# Fitting a helical minibinder to a Tsi6 domain

A protein surface that mixes aromatic rings, small residues and charges poses a problem of balance: a partner must cover nonpolar area without stripping water from polar groups it cannot pair with. The target here, a Tsi6 domain-containing protein from Gammaproteobacteria, presents such a surface to a 63-residue minibinder. All structures and changes in binding are computed predictions, unconfirmed by measurement.

Target sequence: MSQEALKLAVCERALLLLQAQPNAFIVPIYTSVEAQLHWLIDYFSGKETDMKRLHTLTFGHYAVRELSPRYGELYAGLNAAFYVAEKTREGVKVDVSLLEDFLATRV

Starting binder: PSKEQIYIAIIIKYAIAMVEKFERRVAQAKADGDLEELEEAEEDLRYYKRLLRIFEEKQAELQ

Co-folded model of the target and the binder:
């Protein structure tokens, strides 16, 4: 799987996990996290080409810190999405085998 | 590997990335003489180092 296809799949998985847990965050935080994930999906799919938003994503930093530990799968998914965003911002490749294992956990 | 092992490994990978990010921000803030940024970056660096330690311990417990 290409780096871009893998990053897209991870962000799509994170969005599905978020939408399956509508009570994981209060509404303003949920809305912000959802919007950031949609932006990442647009970015990795090629619909969005402006890298500026990549430098201002906040969901990993503030939203993940507030998440209850009982949301383990969602927590892992949001961490994975922010990890791929951070590595993309740095111009560094992601750990393919680990992310493929993550994607295989939910079919 | 189990779902739990995979999830812990993801969290560790994320925490390592964040430690590296904030180590760079600390270095840049020192170079710029930006004391406010230095304080903020060091606080975040401490947070992610603690997160990393916690999940490395969880990973070891599953081994």

The binder's first helix lies along target residues Ala76, Asn79, Phe82, Tyr83, Leu98 and Phe102, while its second reaches the target's His61 and Arg65.

## 1. K13W/Y14H/A17D/F55Y

In silico, this mutant's affinity falls far below that of the starting design. Originally, Lys13 pairs with target Asp95, and Tyr14 lies against target Asn79, Phe82 and Tyr83. The mutant cannot be placed reliably, so its contacts offer no explanation.

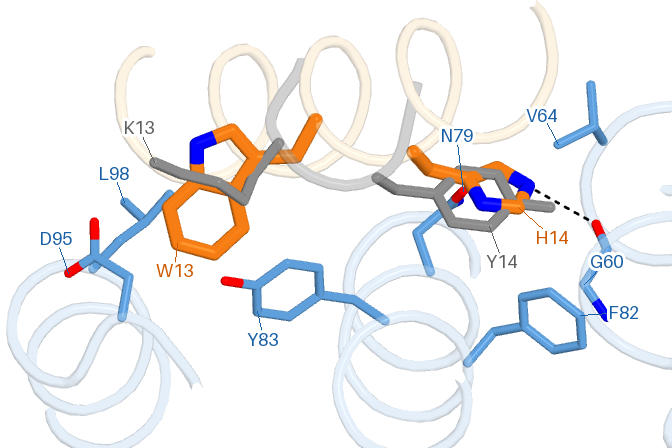
Y14H and K13W near target Phe82, Tyr83 and Asp95, with old side chains gray, new ones orange and target residues blue. Here and below, any dashes link polar atoms that lie close in one sampled model; the text goes by what most predictions agree on, which may be fewer bonds.

## 2. Y7W/K13V/F22I/L51W

Introduced into the starting binder, these replacements severely compromise predicted affinity. Trp7 stays against target Phe102 but lacks tyrosine's hydrogen bond to target Glu73, and Val13 gives up the salt bridge to target Asp95. New packing by Trp51 against target Val64, Pro69 and Tyr75 apparently cannot compensate.

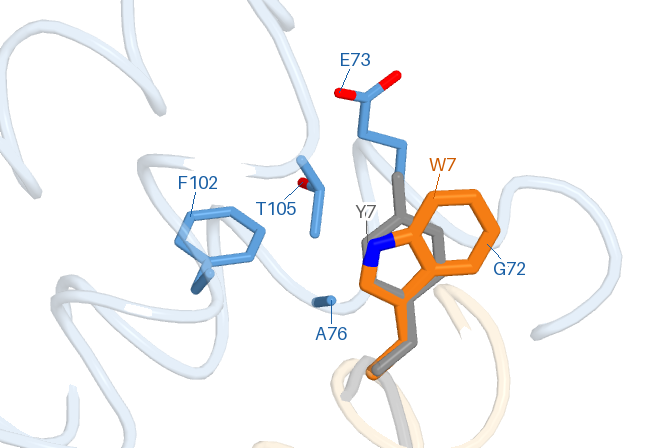
Y7W beside target Glu73, Ala76 and Phe102.

## 3. A9F/K13Y/E20Q/R24F

The predicted effect of this set is to reduce binding sharply. Rings replace Ala9 and Lys13, both against target Leu98, and Arg24, which pairs with target Glu90. Crowding is plausible, but no dependable bound structure emerges to show it.

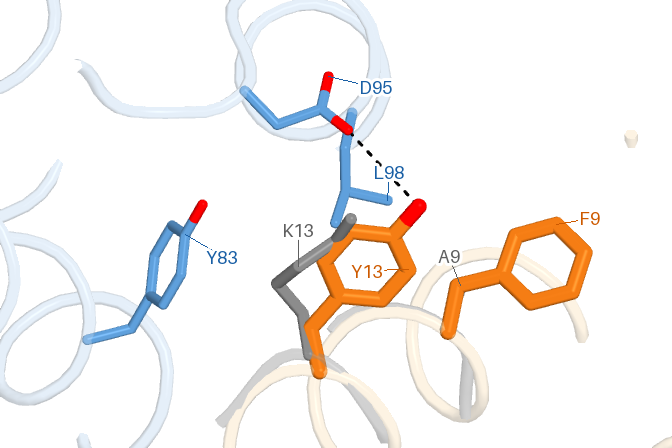
K13Y and A9F near target Tyr83, Asp95 and Leu98.

## 4. I6L/Y7M/I11L/D44E

With these replacements in place, modelled binding is far weaker than at the start. The binder docks differently: Met7 moves onto target Asn79, Ala80 and Leu98, Leu11 leaves target Tyr75 for Phe102, and position 6 loses its hold. Even modest changes in shape may, together, disturb how a helix seats.

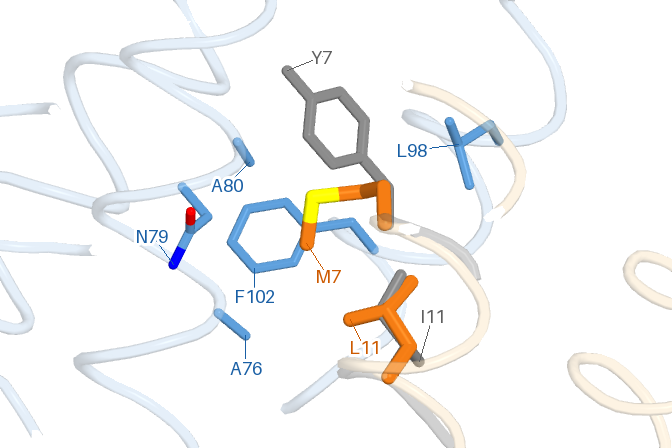
Y7M and I11L near target Asn79, Leu98 and Phe102, with the old binder laid onto the new pose.

## 5. Y7H/Y14F

In silico, this mutant's affinity improves over the starting design, and both replacements are carried forward. His7 keeps tyrosine's packing but not its hydrogen bond to target Glu73. Phe14 loses the hydrogen bond to the target's Gly60 backbone and nestles against Gly60, Val64, Asn79 and Phe82. A ring without a hydroxyl may fit better here, though neither replacement is tested alone.

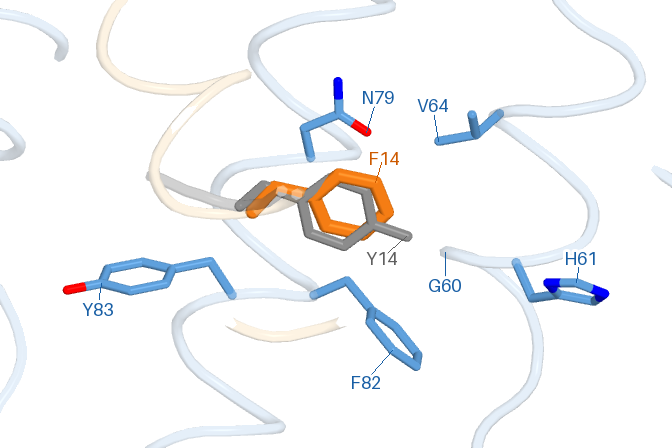
Y14F among target Gly60, Val64, Asn79 and Phe82.

## 6. I6F/A9V/F14E/R24Y

Introduced into the best design so far, this set gives a greatly diminished predicted affinity. No reliable pose results. Glu14 would put a carboxylate where the ring meets target Phe82, a likely desolvation cost, but the other replacements may contribute.

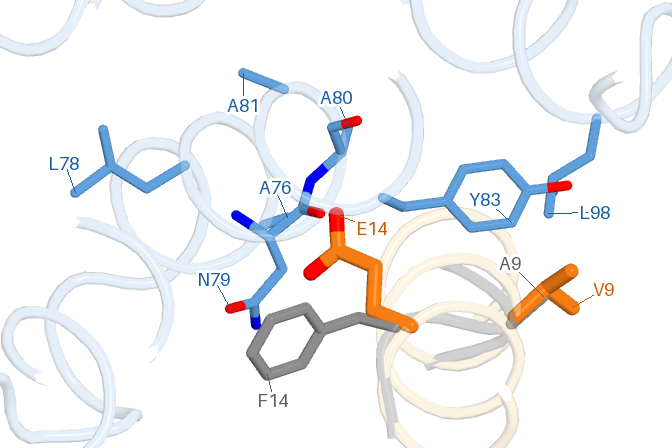
F14E and A9V near target Asn79, Tyr83 and Leu98, with the mutant laid onto the earlier design's pose.

## 7. H7F/I10V/D44L/Y47D

What these replacements do, by prediction, is leave binding about as it was, and they are not kept. Phe7 adds contact with target Thr105, and Val10 still reaches target Ala80, Leu98 and Phe102. Leu44 and Asp47 largely release target Arg65, suggesting that its salt bridge is dispensable or its loss offset.

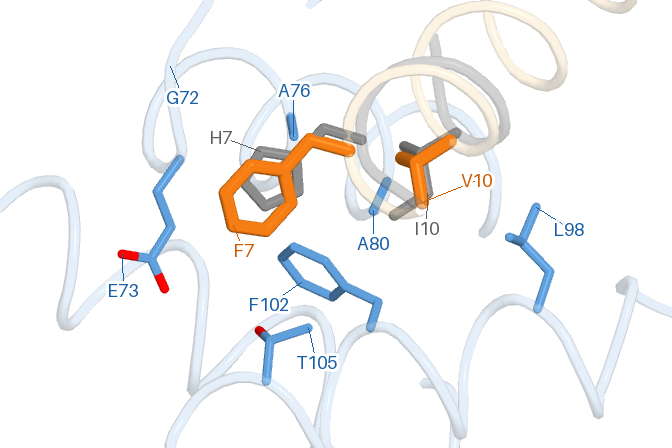
I10V and H7F against target Ala76, Ala80 and Phe102.

## 8. H7Y/I11N/K21R/I54E

With this set in place, computed binding is stronger than for the best design so far, and all four are kept. Asn11 preserves packing against target Tyr75 while its amide hydrogen-bonds to target Asn79. Glu54, at a previously idle second-helix position, pairs with target Arg70. Tyr7 adds contact with target Gly72, and Arg21 maintains the bridge to target Glu86. The new polar pairings may share the credit.

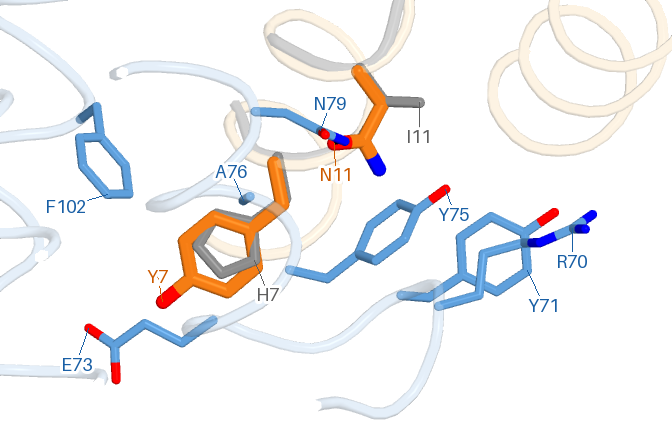
H7Y and I11N beside target Glu73, Tyr75 and Asn79.

## 9. F14Y/A17F/E20A/D44V

In silico, affinity declines steeply relative to mutant 8. Tyr14 regains its hydrogen bond to target Gly60, and Phe17 presses against target Phe82 and Glu86, where alanine only grazed the surface. However, salt bridges from Glu20 to target Lys87 and from Arg24 to target Glu86 disappear. The added bulk may disrupt this charged patch.

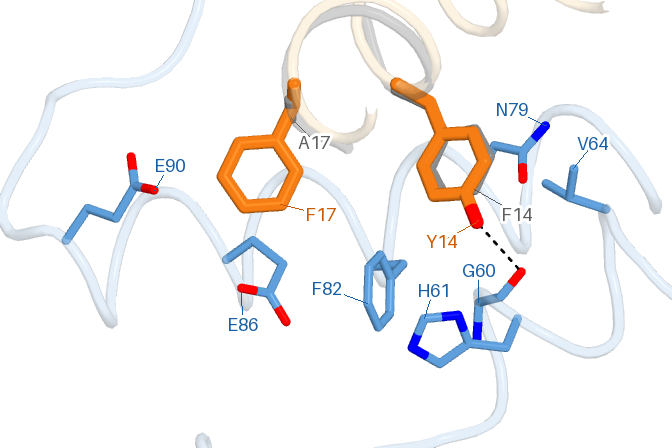
F14Y and A17F near target Gly60, Phe82 and Glu86.

## 10. P1T/K3S/F14Q/M18L

Introduced together, these replacements leave predicted affinity badly compromised. Gln14 retains the ring's contacts with target Asn79 and Phe82 but loses Gly60, Leu18 leaves target Phe82 and Glu86 for Val64, and Ser3 scarcely reaches target Thr105. Poorer nonpolar cover of the target's Phe82 is one possible cause.

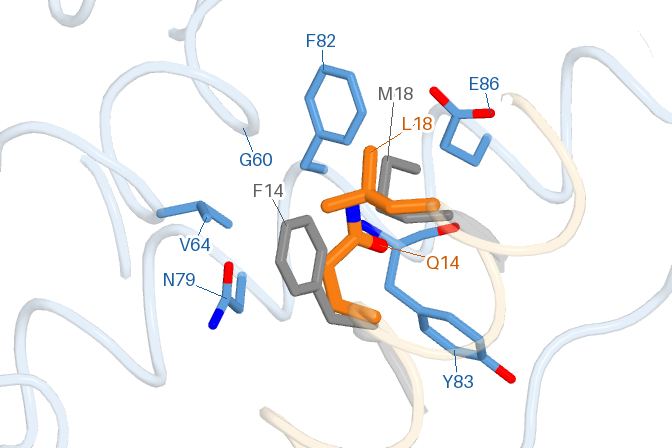
F14Q and M18L near target Gly60, Val64 and Phe82.

## 11. K13A/I16T/D44F/Y47D

The predicted effect here is to boost binding over mutant 8, making this the best design so far. Phe44 rests against target His61, which aspartate only brushed. Ala13 keeps contact with target Tyr83 while surrendering Leu98 and the Asp95 salt bridge, Asp47 lets go of target Arg65, and position 16 stays off the interface. The new aromatic packing may outweigh these losses.

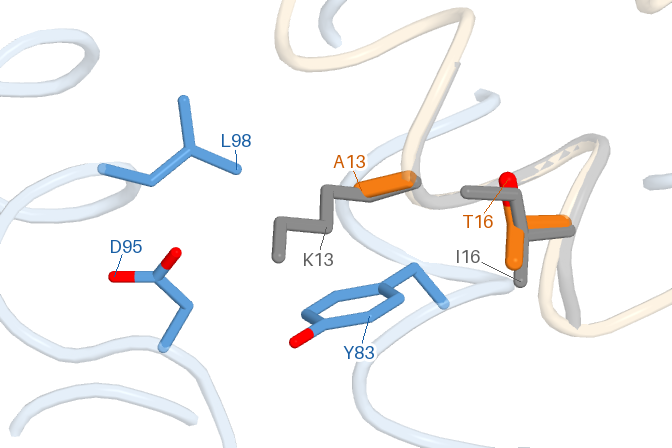
K13A and I16T, shown with target Tyr83, Asp95 and Leu98.

## 12. I8D/R24K

With this pair in place, expected binding is about the same as for mutant 11, which is retained. Asp8 loses isoleucine's contact with target Tyr71, and Lys24 lacks arginine's bridges to target Glu86 and Glu90. These contacts seem to add little overall, perhaps partly because Arg24 also lies near the target's positive Arg89.

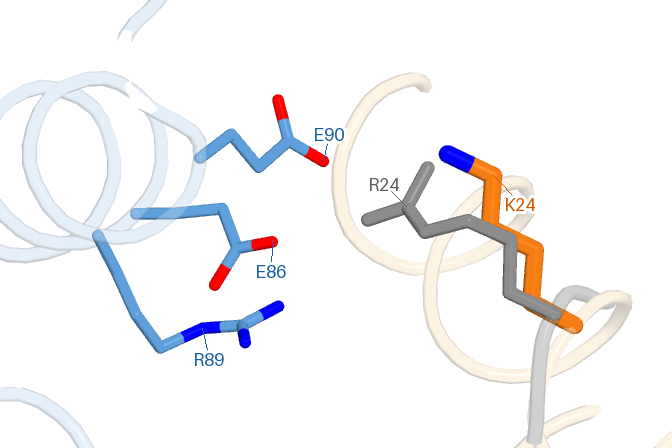
R24K beside target Glu86, Arg89 and Glu90.

## 13. A9S/F44M

In silico, affinity is on par with mutant 11, and neither replacement is adopted. Ser9, like alanine, only skims target Leu98. Met44 takes over the packing against target His61, suggesting that this contact need not be aromatic.

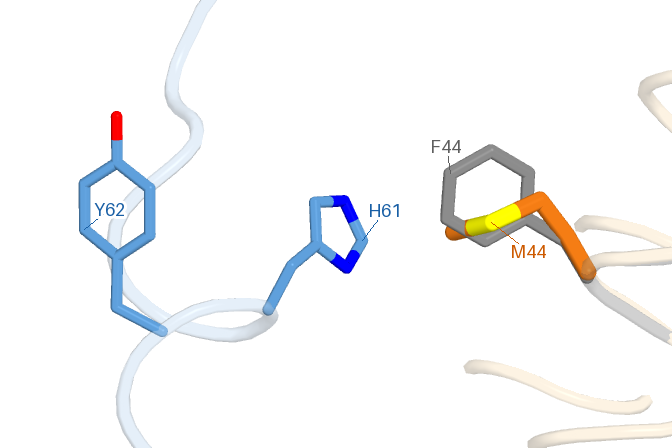
F44M beside target His61 and Tyr62.

## 14. E20M/E54D

Introduced into mutant 11, this pair conserves predicted affinity and is not carried forward. Met20 drops a marginal contact with target Lys87. The shorter Asp54 no longer pairs with target Arg70, so that bridge is probably a minor contributor.

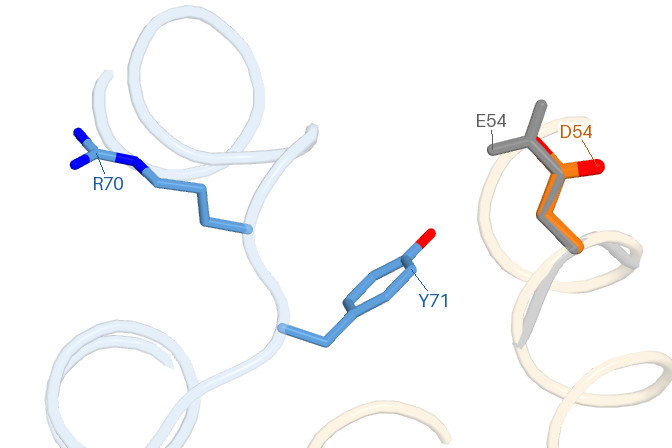
E54D near target Arg70 and Tyr71.

## 15. A9G/I10D/R21H/E54Y

What this set does, by prediction, is weaken binding drastically. Ile10 sits among target Ala76, Asn79, Ala80, Leu98 and Phe102, whereas Asp10 keeps only Phe102, and the binder shifts. A charge probably suits this largely nonpolar hollow poorly, although Gly9 may also loosen the helix, and His21 and Tyr54 forfeit salt bridges.

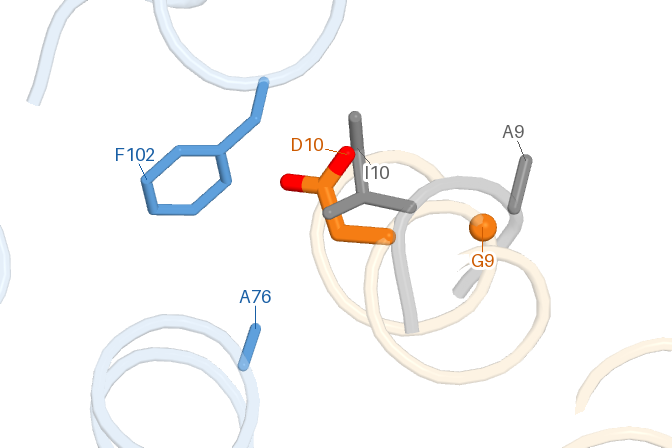
I10D and A9G near target Ala76 and Phe102, with the old binder laid onto the new pose.

## 16. I10V/A17R/E20T/F22V

With these replacements in place, modelled binding is far weaker than for mutant 11. The binder shifts, with Arg17 reaching target Tyr83 and Asp95, Val10 holding only target Ala76 and Phe102, and Val22 losing target His61. Because Val10 is tolerated in mutant 7, suspicion falls more on the long Arg17 or the missing Phe22 ring.

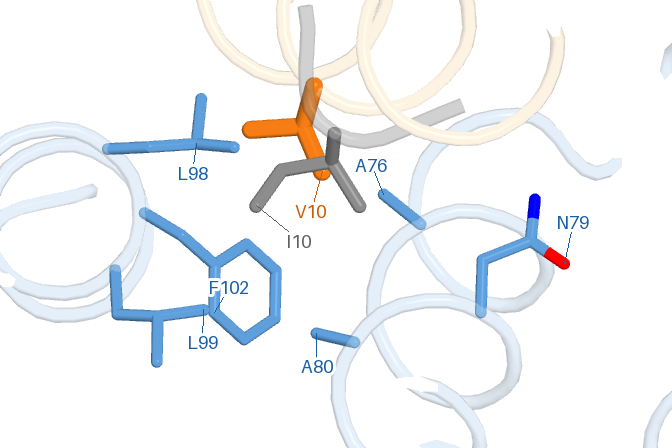
I10V among target Ala76, Ala80, Leu98 and Phe102.

## 17. A17G/R21S/Y48S/K58V

In silico, affinity declines relative to the best design so far. Ser21 loses the salt bridge to target Glu86, Ser48 the hydrogen bond and packing with target His61, and Val58 the contact with target Tyr71. These losses probably add up, and Gly17 may destabilize the helix.

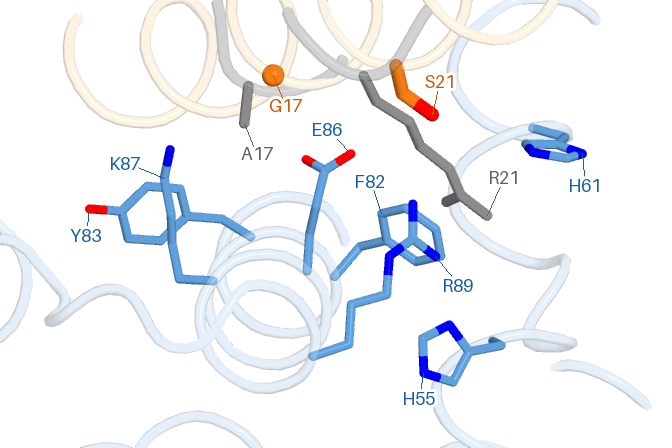
R21S and A17G near target Tyr83, Glu86 and Arg89.

## What this target wants from a binder

The best design overall is mutant 11, predicted to bind far better than the start. It carries I11N/K13A/Y14F/I16T/K21R/D44F/Y47D/I54E, with position 7 restored to tyrosine.

Final sequence: PSKEQIYIAINIAFATAMVERFERRVAQAKADGDLEELEEAEEFLRDYKRLLREFEEKQAELQ

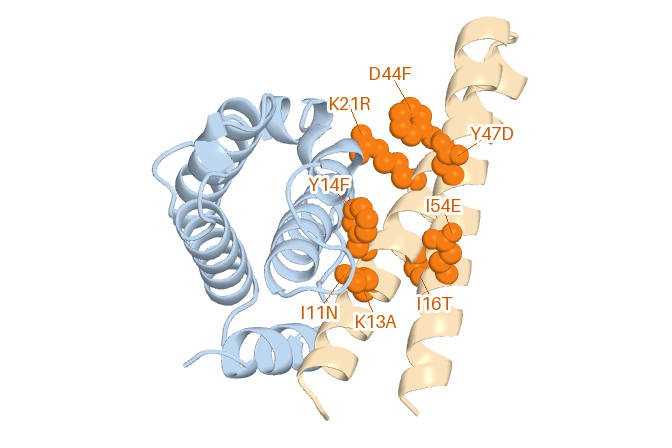
The final complex, with the target pale blue, the binder pale orange and side chains that differ from the start as orange spheres.

The predictions favor a nonpolar ridge on the binder's first helix: Ile6 and a ring at position 7 against target Phe102, a branched aliphatic residue at 10 beside target Ala80 and Leu98, and Phe14 with Met18 over target Phe82. Around it they favor an amide at 11 for target Asn79, alanine at 13 and 17, and a positive charge at 21 for target Glu86. On the second helix, they favor covering target His61 with Tyr48 and either phenylalanine or methionine at 44. Salt bridges from binder positions 13, 24, 44 and 54 appear negotiable.

Because the replacements come in groups, each preference is an inference. With that caution, the predictions argue against a charge at binder position 10, polar substitutes for Phe14, large rings at 13, and bulk or charge at 17.